The target was a DUF302 domain-containing protein from Methylobacterium.

Target sequence: MTETLDRLQTQVTEGGFTVVARVPHAKAAKGVGVDLRPTEVLIFGNPKGGTPLMACDQRIGLDLPLRALAWEDAAGKVWLAMPDPETFRSRYDLGTACDGPIQAMRAGIVRLMDKATEP

Starting binder sequence: RAEILGEEATDERVRFDVRDDAGRERVLVLEKVPGERVLGLRLDGVPPLPIIPADGRPTTREENVALARVFAENVDALLAQ

Predicted structure:
């Protein structure tokens, strides 16, 4: 599991993003006496992607910077997930005004996920 | 846990029909996104959550069902978010 976010962090850094934090949920859970299967979040962003969205609607700042979740399921399979920026359209009732920035951010997210999960 | 009312699965799409704790019927879908390696997880038409296997290998129907079932069984937690 940790390797997945290490690979994503490399791609994020090479892509010009800033890594904000790693949130080691399973490590933190051990601190409160709970054995949580491997679970970790990577927080990252850059102004080039986020600023056009917040210029459209400042409330999108609640959803930024981006977060990626990696986790290991009960079968030992590891997954990677990230939020879909398309949710901003419905959450803030944007219509089509922010389509360009939303689509650009989504395309970047898919590219990062693909590169972090290459065989 | 939510009540599973129905399950339909192919190699490309998994659908669960569930009843939440309030007695409302919900539809959860996990499907392959055309042209992308990510899977989209959608609840009642809410824009999908992109999910991808970390090993970069195509998922099996069984793996998709297992992933989708976890979300379907815990739909009330998703709705509380």
């Amino acid at each position: 599991m940790t390797e997945t976010l290490d690979r994503l962090q490399t791609q994020v850094t090479e892509g010009g993003f800033t890594v904000v934090a790693r949130v080691p949920h399973a490590k933190a859970a051990k601190g409160v006496g709970v054995d949580l299967r491997p679970t970790e979040v990577l927080i990252f962003g850059n102004p080039k992607g986020g600023t056009p969205l917040m210029a459209c609607d400042q409330r999108i700042g609640l959803d930024l910077p981006l977060r990626a979740l990696a986790w290991e399921d009960a079968a030992g399979k590891v997954w990677l997930a990230m939020p879909d920026p398309e949710t901003f359209r419905s959450r803030y009732d944007l219509g089509t005004a922010c389509d360009g920035p939303i689509q650009a951010m989504r395309a970047g997210i898919v590219r990062l996920m693909d590169k972090a999960t290459e065989p | 846990r939510a009540e599973i009312l129905g399950e339909e699965a192919t190699d490309e799409r998994v659908r669960f029909d569930v009843r939440d704790d309030a007695g409302r019927e919900r539809v959860l879908v996990l499907e392959k996104v055309p042209g992308e390696r990510v899977l989209g997880l959608r609840l009642d038409g809410v824009p999908p959550l992109p999910i991808i296997p970390a090993d970069g290998r195509p998922t099996t129907r069984e793996e998709n069902v297992a992933l989708a079932r976890v979300f379907a069984e815990n739909v009330d937690a998703l709705l509380a978010q």

All structures and effects on binding described here are a model's predictions, not measurements.

The first candidate combined E36R and D55T, and the predicted verdict was greatly reduced binding. These acidic binder loop residues had formed salt bridges, E36 with target R106 and D55 with target K77. Removing both, and placing one arginine near another, plausibly spoiled the charge pairing. However, the complex could not be modelled reliably, and neither substitution could be blamed alone.

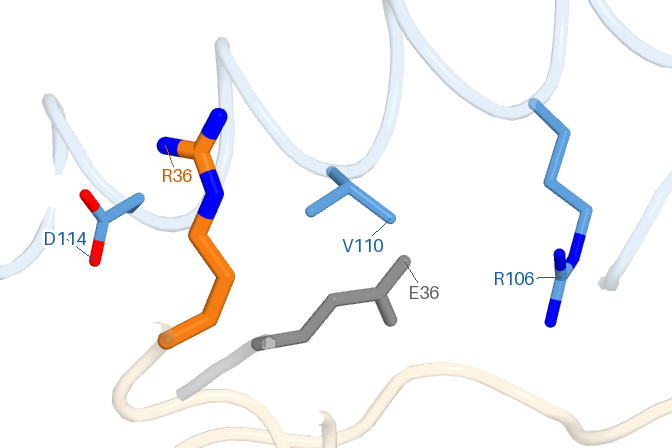
E36R is shown near target R106, V110 and D114, with the old side chain gray, the new one orange and target residues blue. In every panel, a dashed line is a polar contact in that particular model; the text counts only contacts that most of the models share.

The next candidate, L67F, was predicted to bind far worse than the best design so far, still the starting sequence. L67, in the binder's first helix, had rested against target W79. Phenylalanine is also hydrophobic, but its rigid ring may have fitted poorly there. No dependable binding arrangement emerged to test that idea.

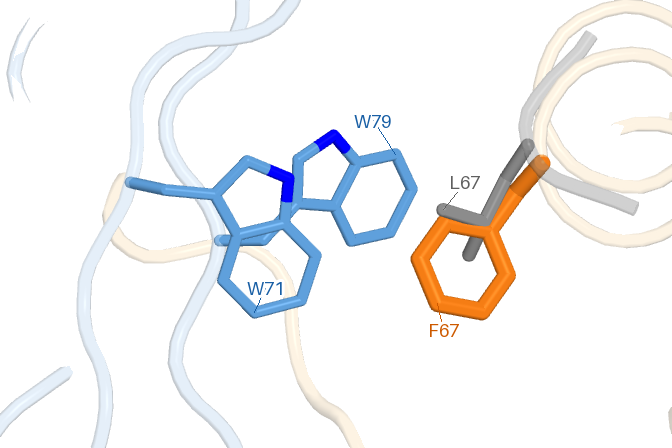
L67F is shown with target W71 and W79.

The A54R variant was a much weaker binder in the prediction. The binder's loop alanine had touched target T4 and V78 while making a backbone hydrogen bond with V78. A backbone held so close may leave little room for a long, charged side chain, although the variant's placement on the target was too uncertain to tell.

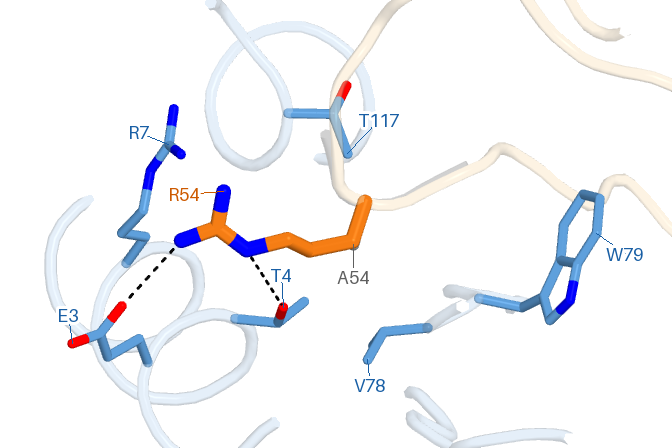
A54R is shown with target E3, T4, R7, V78, W79 and T117.

With D55E, predicted affinity fell sharply. Glutamate kept the negative charge that had paired binder D55 with target K77, but added a carbon to the side chain. The model could not settle on a complex, so the cause was unclear, but preserving charge was evidently not enough in this loop.

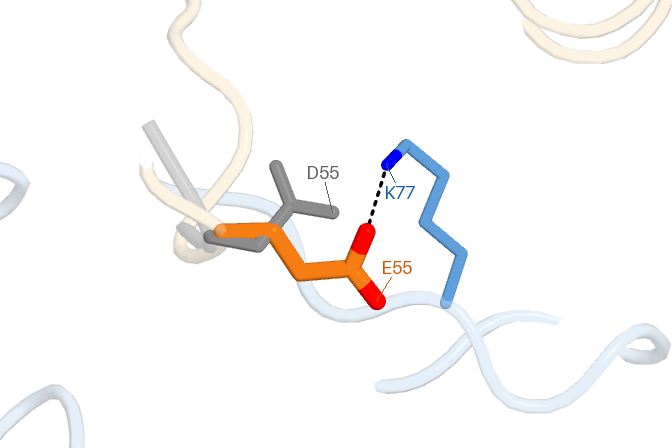
D55E is shown with target K77.

As a result of R37L and P48R together, computed affinity roughly held. Binder R37 had made a salt bridge with target D114 and hydrogen bonds with D114 and T117. Leucine made no lasting contact, and the neighbouring binder residues E36 and V38 lost theirs too. Meanwhile, on the binder's interface strand, R48 gained a backbone hydrogen bond with target D84, which binder P47 now also touched. Gains along the strand may have offset losses in the loop, but the pair was not kept.

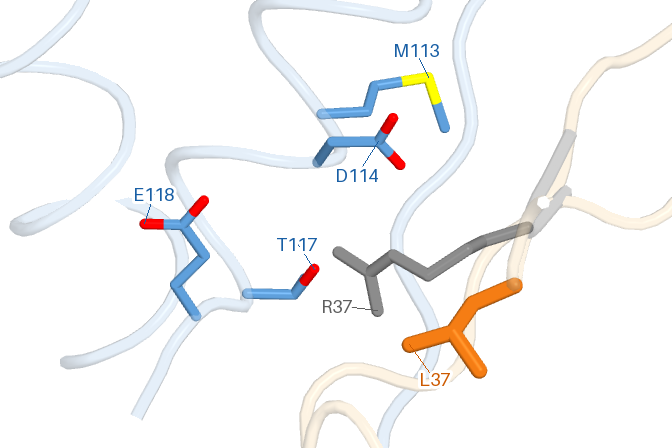
R37L is shown with target M113, D114, T117 and E118.

For A54K, the model's verdict was greatly reduced binding. As with arginine, a long, positive side chain replaced the binder's small alanine beside target T4 and V78, and no trustworthy complex resulted. This again suggested a preference for a compact residue.

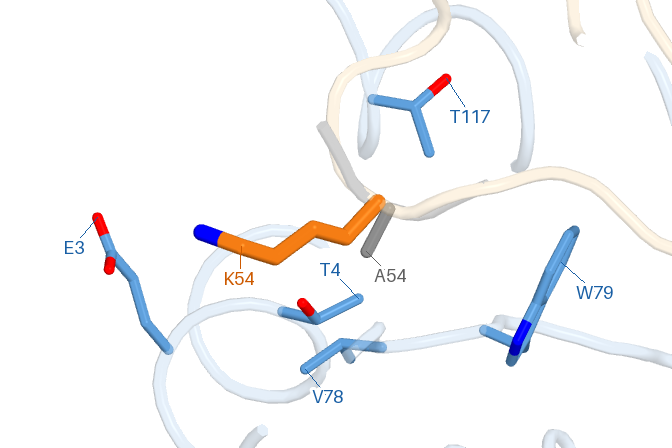
A54K is shown with target E3, T4, V78, W79 and T117.

Relative to the best design so far, E63Q was expected to bind about the same. This residue in the binder's helix lost its salt bridge with target K77 but still lay against that lysine, while binder I51 lost contact with target W71. The charge thus seemed dispensable when the side chain kept its size and shape. E63 was retained.

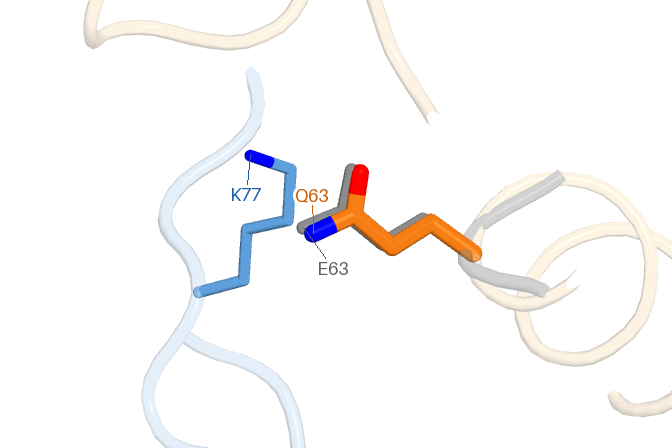
E63Q is shown with target K77.

The candidate carrying V38Q and T59S was a stronger predicted binder of the target. Binder V38 had touched only target M113, whereas the longer glutamine also reached V110 on the same helix. In another binder loop, serine kept threonine's contact with target W79. Binder P53 gained contact with target K77, and binder E63 with W79. This broader packing may explain the gain, though the two substitutions could not be judged separately. Both were carried forward.

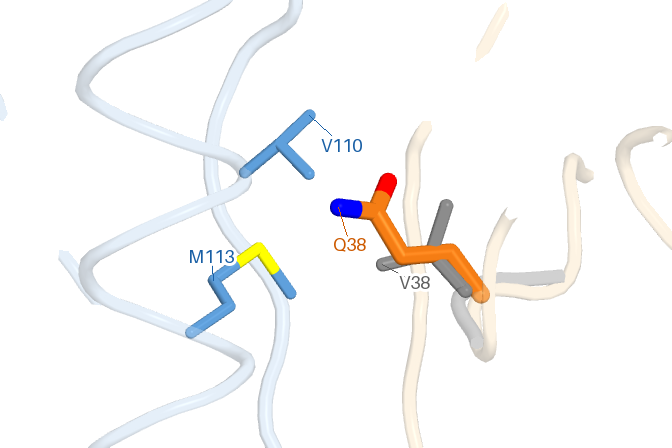
V38Q is shown with target V110 and M113.

With P50L, predicted affinity improved greatly over the best design so far. On the binder's strand, proline had lain against target M82, P83 and D84. Leucine kept the backbone hydrogen bond with M82 and the contact with D84, and reached R106 and M113 on the target helix. Binder P48 also gained a backbone hydrogen bond with D84 and contacts with D84 and T87, while binder P47, L49 and I51 each lost a contact. A hydrophobic side chain extending to the helix, together with longer strand pairing, probably outweighed those losses. P50L was kept.

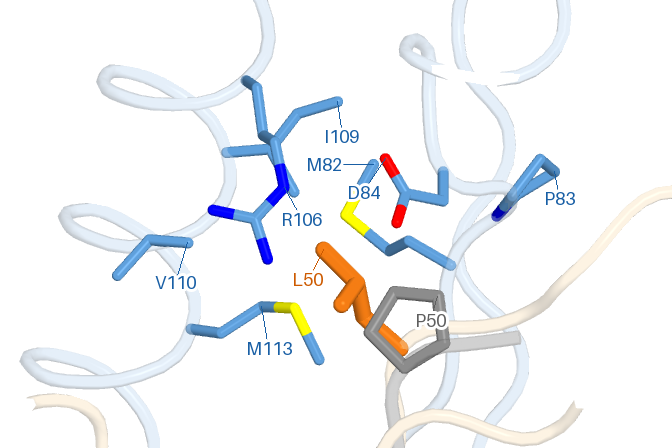
P50L is shown with target M82, P83, D84, R106, I109, V110 and M113.

When A54K was tried on this updated design, computed affinity decreased. The binder's lysine kept the backbone hydrogen bond with target V78 and formed a salt bridge with target E3, but lost alanine's contact with T4. Binder R57 came close to the like-charged target K77, binder P53 lost contact with K77, and binder R37 lost its bond to the backbone of target T117. The new salt bridge apparently did not repay the disturbance around it.

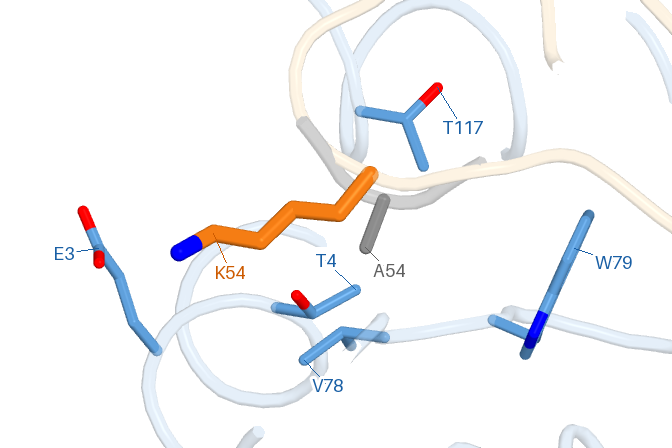
A54K is shown in the updated design with target E3, T4, V78, W79 and T117.

The predicted verdict on R37N with A54Q was reduced binding. Binder R37 had held target D114 and T117 through a salt bridge and several hydrogen bonds, whereas the shorter, neutral asparagine kept only a hydrogen bond with D114. Glutamine at binder position 54 preserved alanine's contacts with target T4 and V78. The visible losses were therefore at 37, but a cost from enlarging 54 could not be excluded.

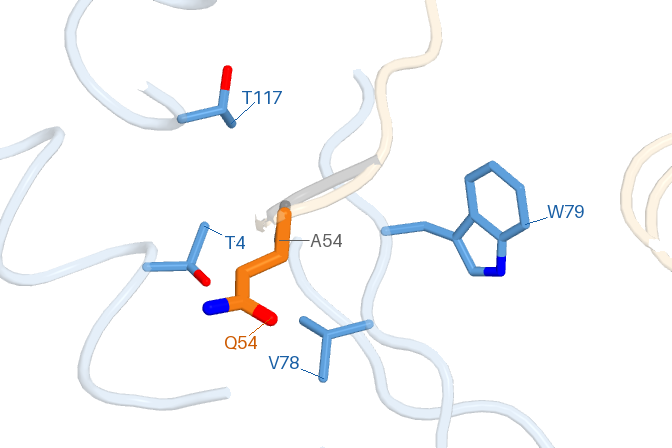
A54Q is shown with target T4, V78, W79 and T117.

Relative to the best design so far, P48V with P53V was predicted to bind about equally well. On the binder's strand, V48 kept the backbone hydrogen bond with target D84 but lost proline's packing against D84 and T87. V53 still touched target W79 but no longer K77. New contacts from binder V46 to target S90, and from binder P47 to target D84 and E86, may have compensated. Neither substitution was adopted.

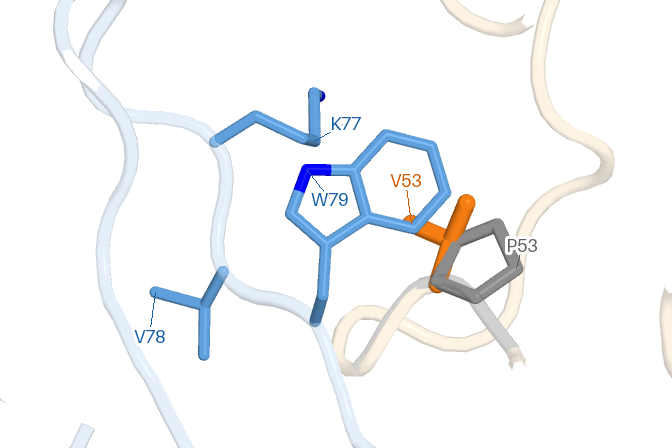
P53V is shown with target K77, V78 and W79.

The I52V variant was modelled as a roughly equivalent binder. Although one carbon smaller, valine kept this binder strand residue's backbone hydrogen bond with target L80 and its contacts with L80, M113 and T117. Either branched hydrophobic side chain seemed to suit this largely nonpolar patch, and isoleucine stayed.

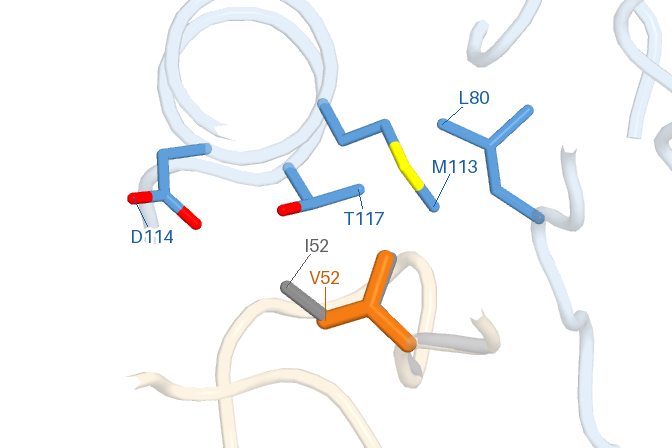
I52V is shown with target L80, M113, D114 and T117.

With E63Y, predicted affinity diminished severely. The binder's glutamate had formed a salt bridge with target K77 and touched both K77 and W79, whereas tyrosine only touched K77. Since glutamine had been tolerated in an earlier design, lost charge alone was an unlikely explanation. The bulky ring and the missing W79 contact were more plausible causes.

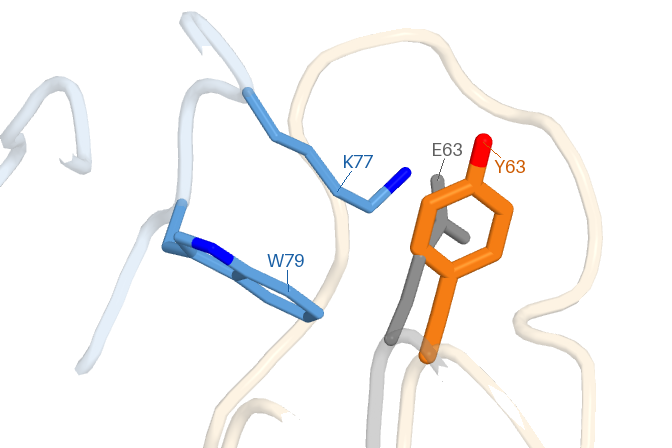
E63Y is shown with target K77 and W79.

As a result of Q38P, expected affinity held about level. In the best design so far, binder Q38 touched target V110 and M113 and had also acquired a hydrogen bond with D114. Proline lost that bond but kept both hydrophobic contacts, suggesting that covering the helix mattered more here than the polar interaction. Q38 remained.

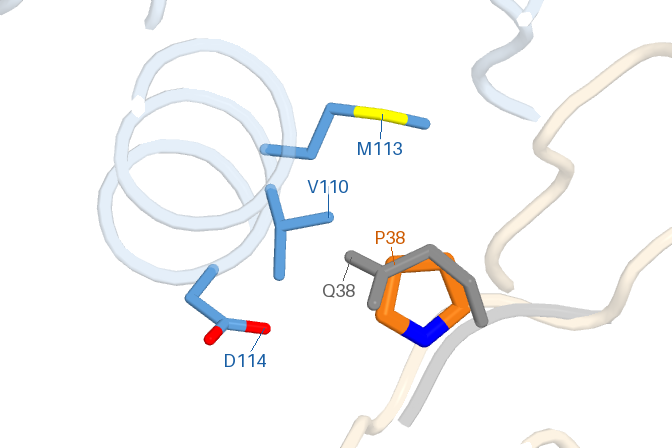
Q38P is shown with target V110, M113 and D114.

For I52P, the computed verdict was greatly reduced binding. Proline still touched target L80, M113 and T117, but the backbone hydrogen bond with L80 disappeared, as expected for a residue with no amide hydrogen to donate. Binder P53 also lost target K77 and W79, and binder A54 lost T4, although binder L49 and I51 each gained a contact. The contrast with valine pointed to backbone pairing as the key requirement.

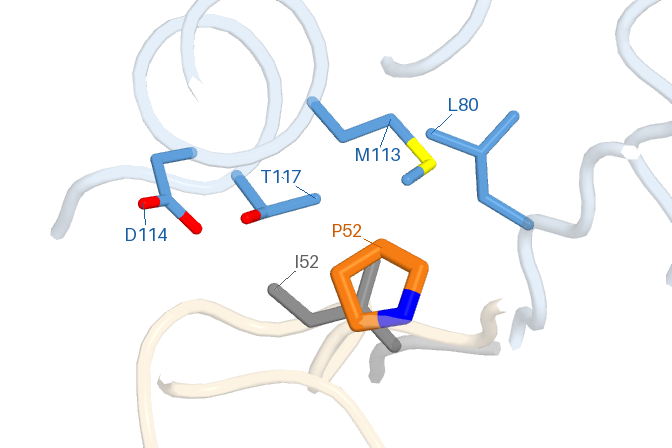
I52P is shown with target L80, M113, D114 and T117.

Relative to the best design so far, P48L was predicted to bind better. The binder's leucine kept the backbone hydrogen bond with target D84 and gave up proline's packing against D84 and T87. Its neighbour P47 gained contacts with target D84 and E86, and a backbone hydrogen bond to T87. The benefit may have come from repositioning this end of the strand. The earlier valine candidate had shown similar shifts without the T87 bond and without a net gain, though it also carried P53V. P48L was carried forward.

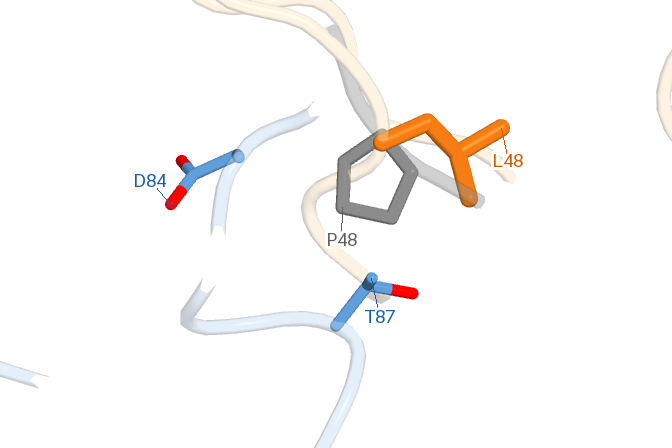
P48L is shown with target D84 and T87.

The L67Y variant was a far weaker binder in the model. Leucine on the binder's helix had by then contacted both target W71 and W79. Tyrosine touched only W71, and binder E63 lost W79 as well. Together with the phenylalanine result, this suggested that an aromatic ring fitted poorly against these tryptophans. L67 stayed.

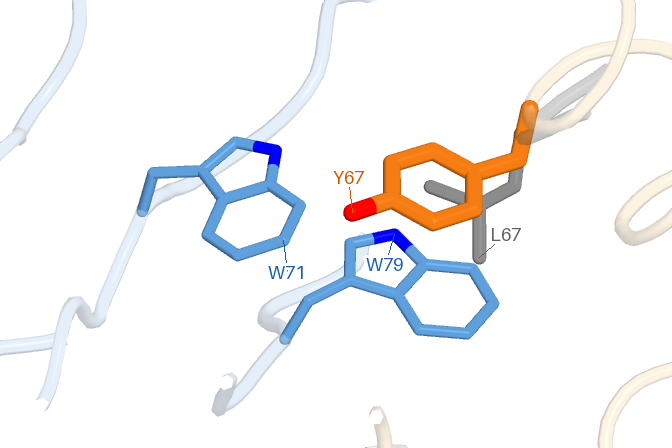
L67Y is shown with target W71 and W79.

The best design overall carried V38Q, P48L, P50L and T59S. It had a confidently modelled interface and was predicted to bind far better than the starting design.

Final binder sequence: RAEILGEEATDERVRFDVRDDAGRERVLVLEKVPGERQLGLRLDGVPLLLIIPADGRPSTREENVALARVFAENVDALLAQ

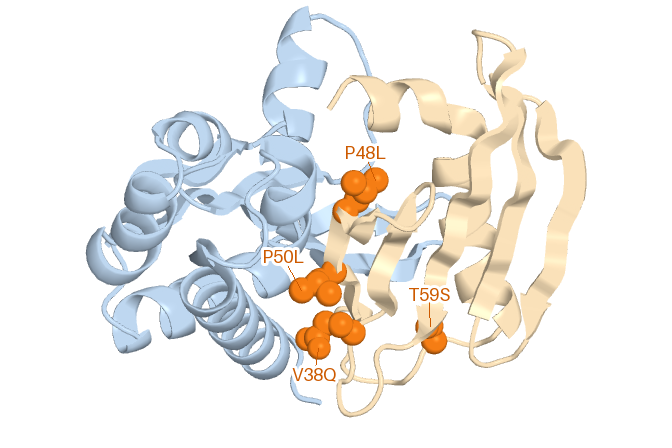
The whole final complex is shown with the target pale blue, the binder pale orange and side chains that differ from the start as orange spheres.

For this target, the predictions favored a binder whose backbone at positions 48, 50, 52 and 54 paired with target D84, M82, L80 and V78, respectively. Along that stretch, they favored leucine at 48, leucine at 50 reaching target R106 and M113, isoleucine or valine at 52, and a small alanine at 54. Around target W71, K77 and W79, they favored leucine at binder position 67 and glutamate at 63, where glutamine was also tolerated. Against the target helix, the best design used binder E36 and R37 to pair with R106 and D114, although one candidate lost both pairings at no net predicted cost. Glutamine or proline at binder position 38 covered target V110 and M113.

The predictions argued against proline at binder position 52, long positive side chains at 54, aromatic rings at 67 and tyrosine at 63. They also favored leaving binder D55 alone, even though its salt bridge was absent from the final model.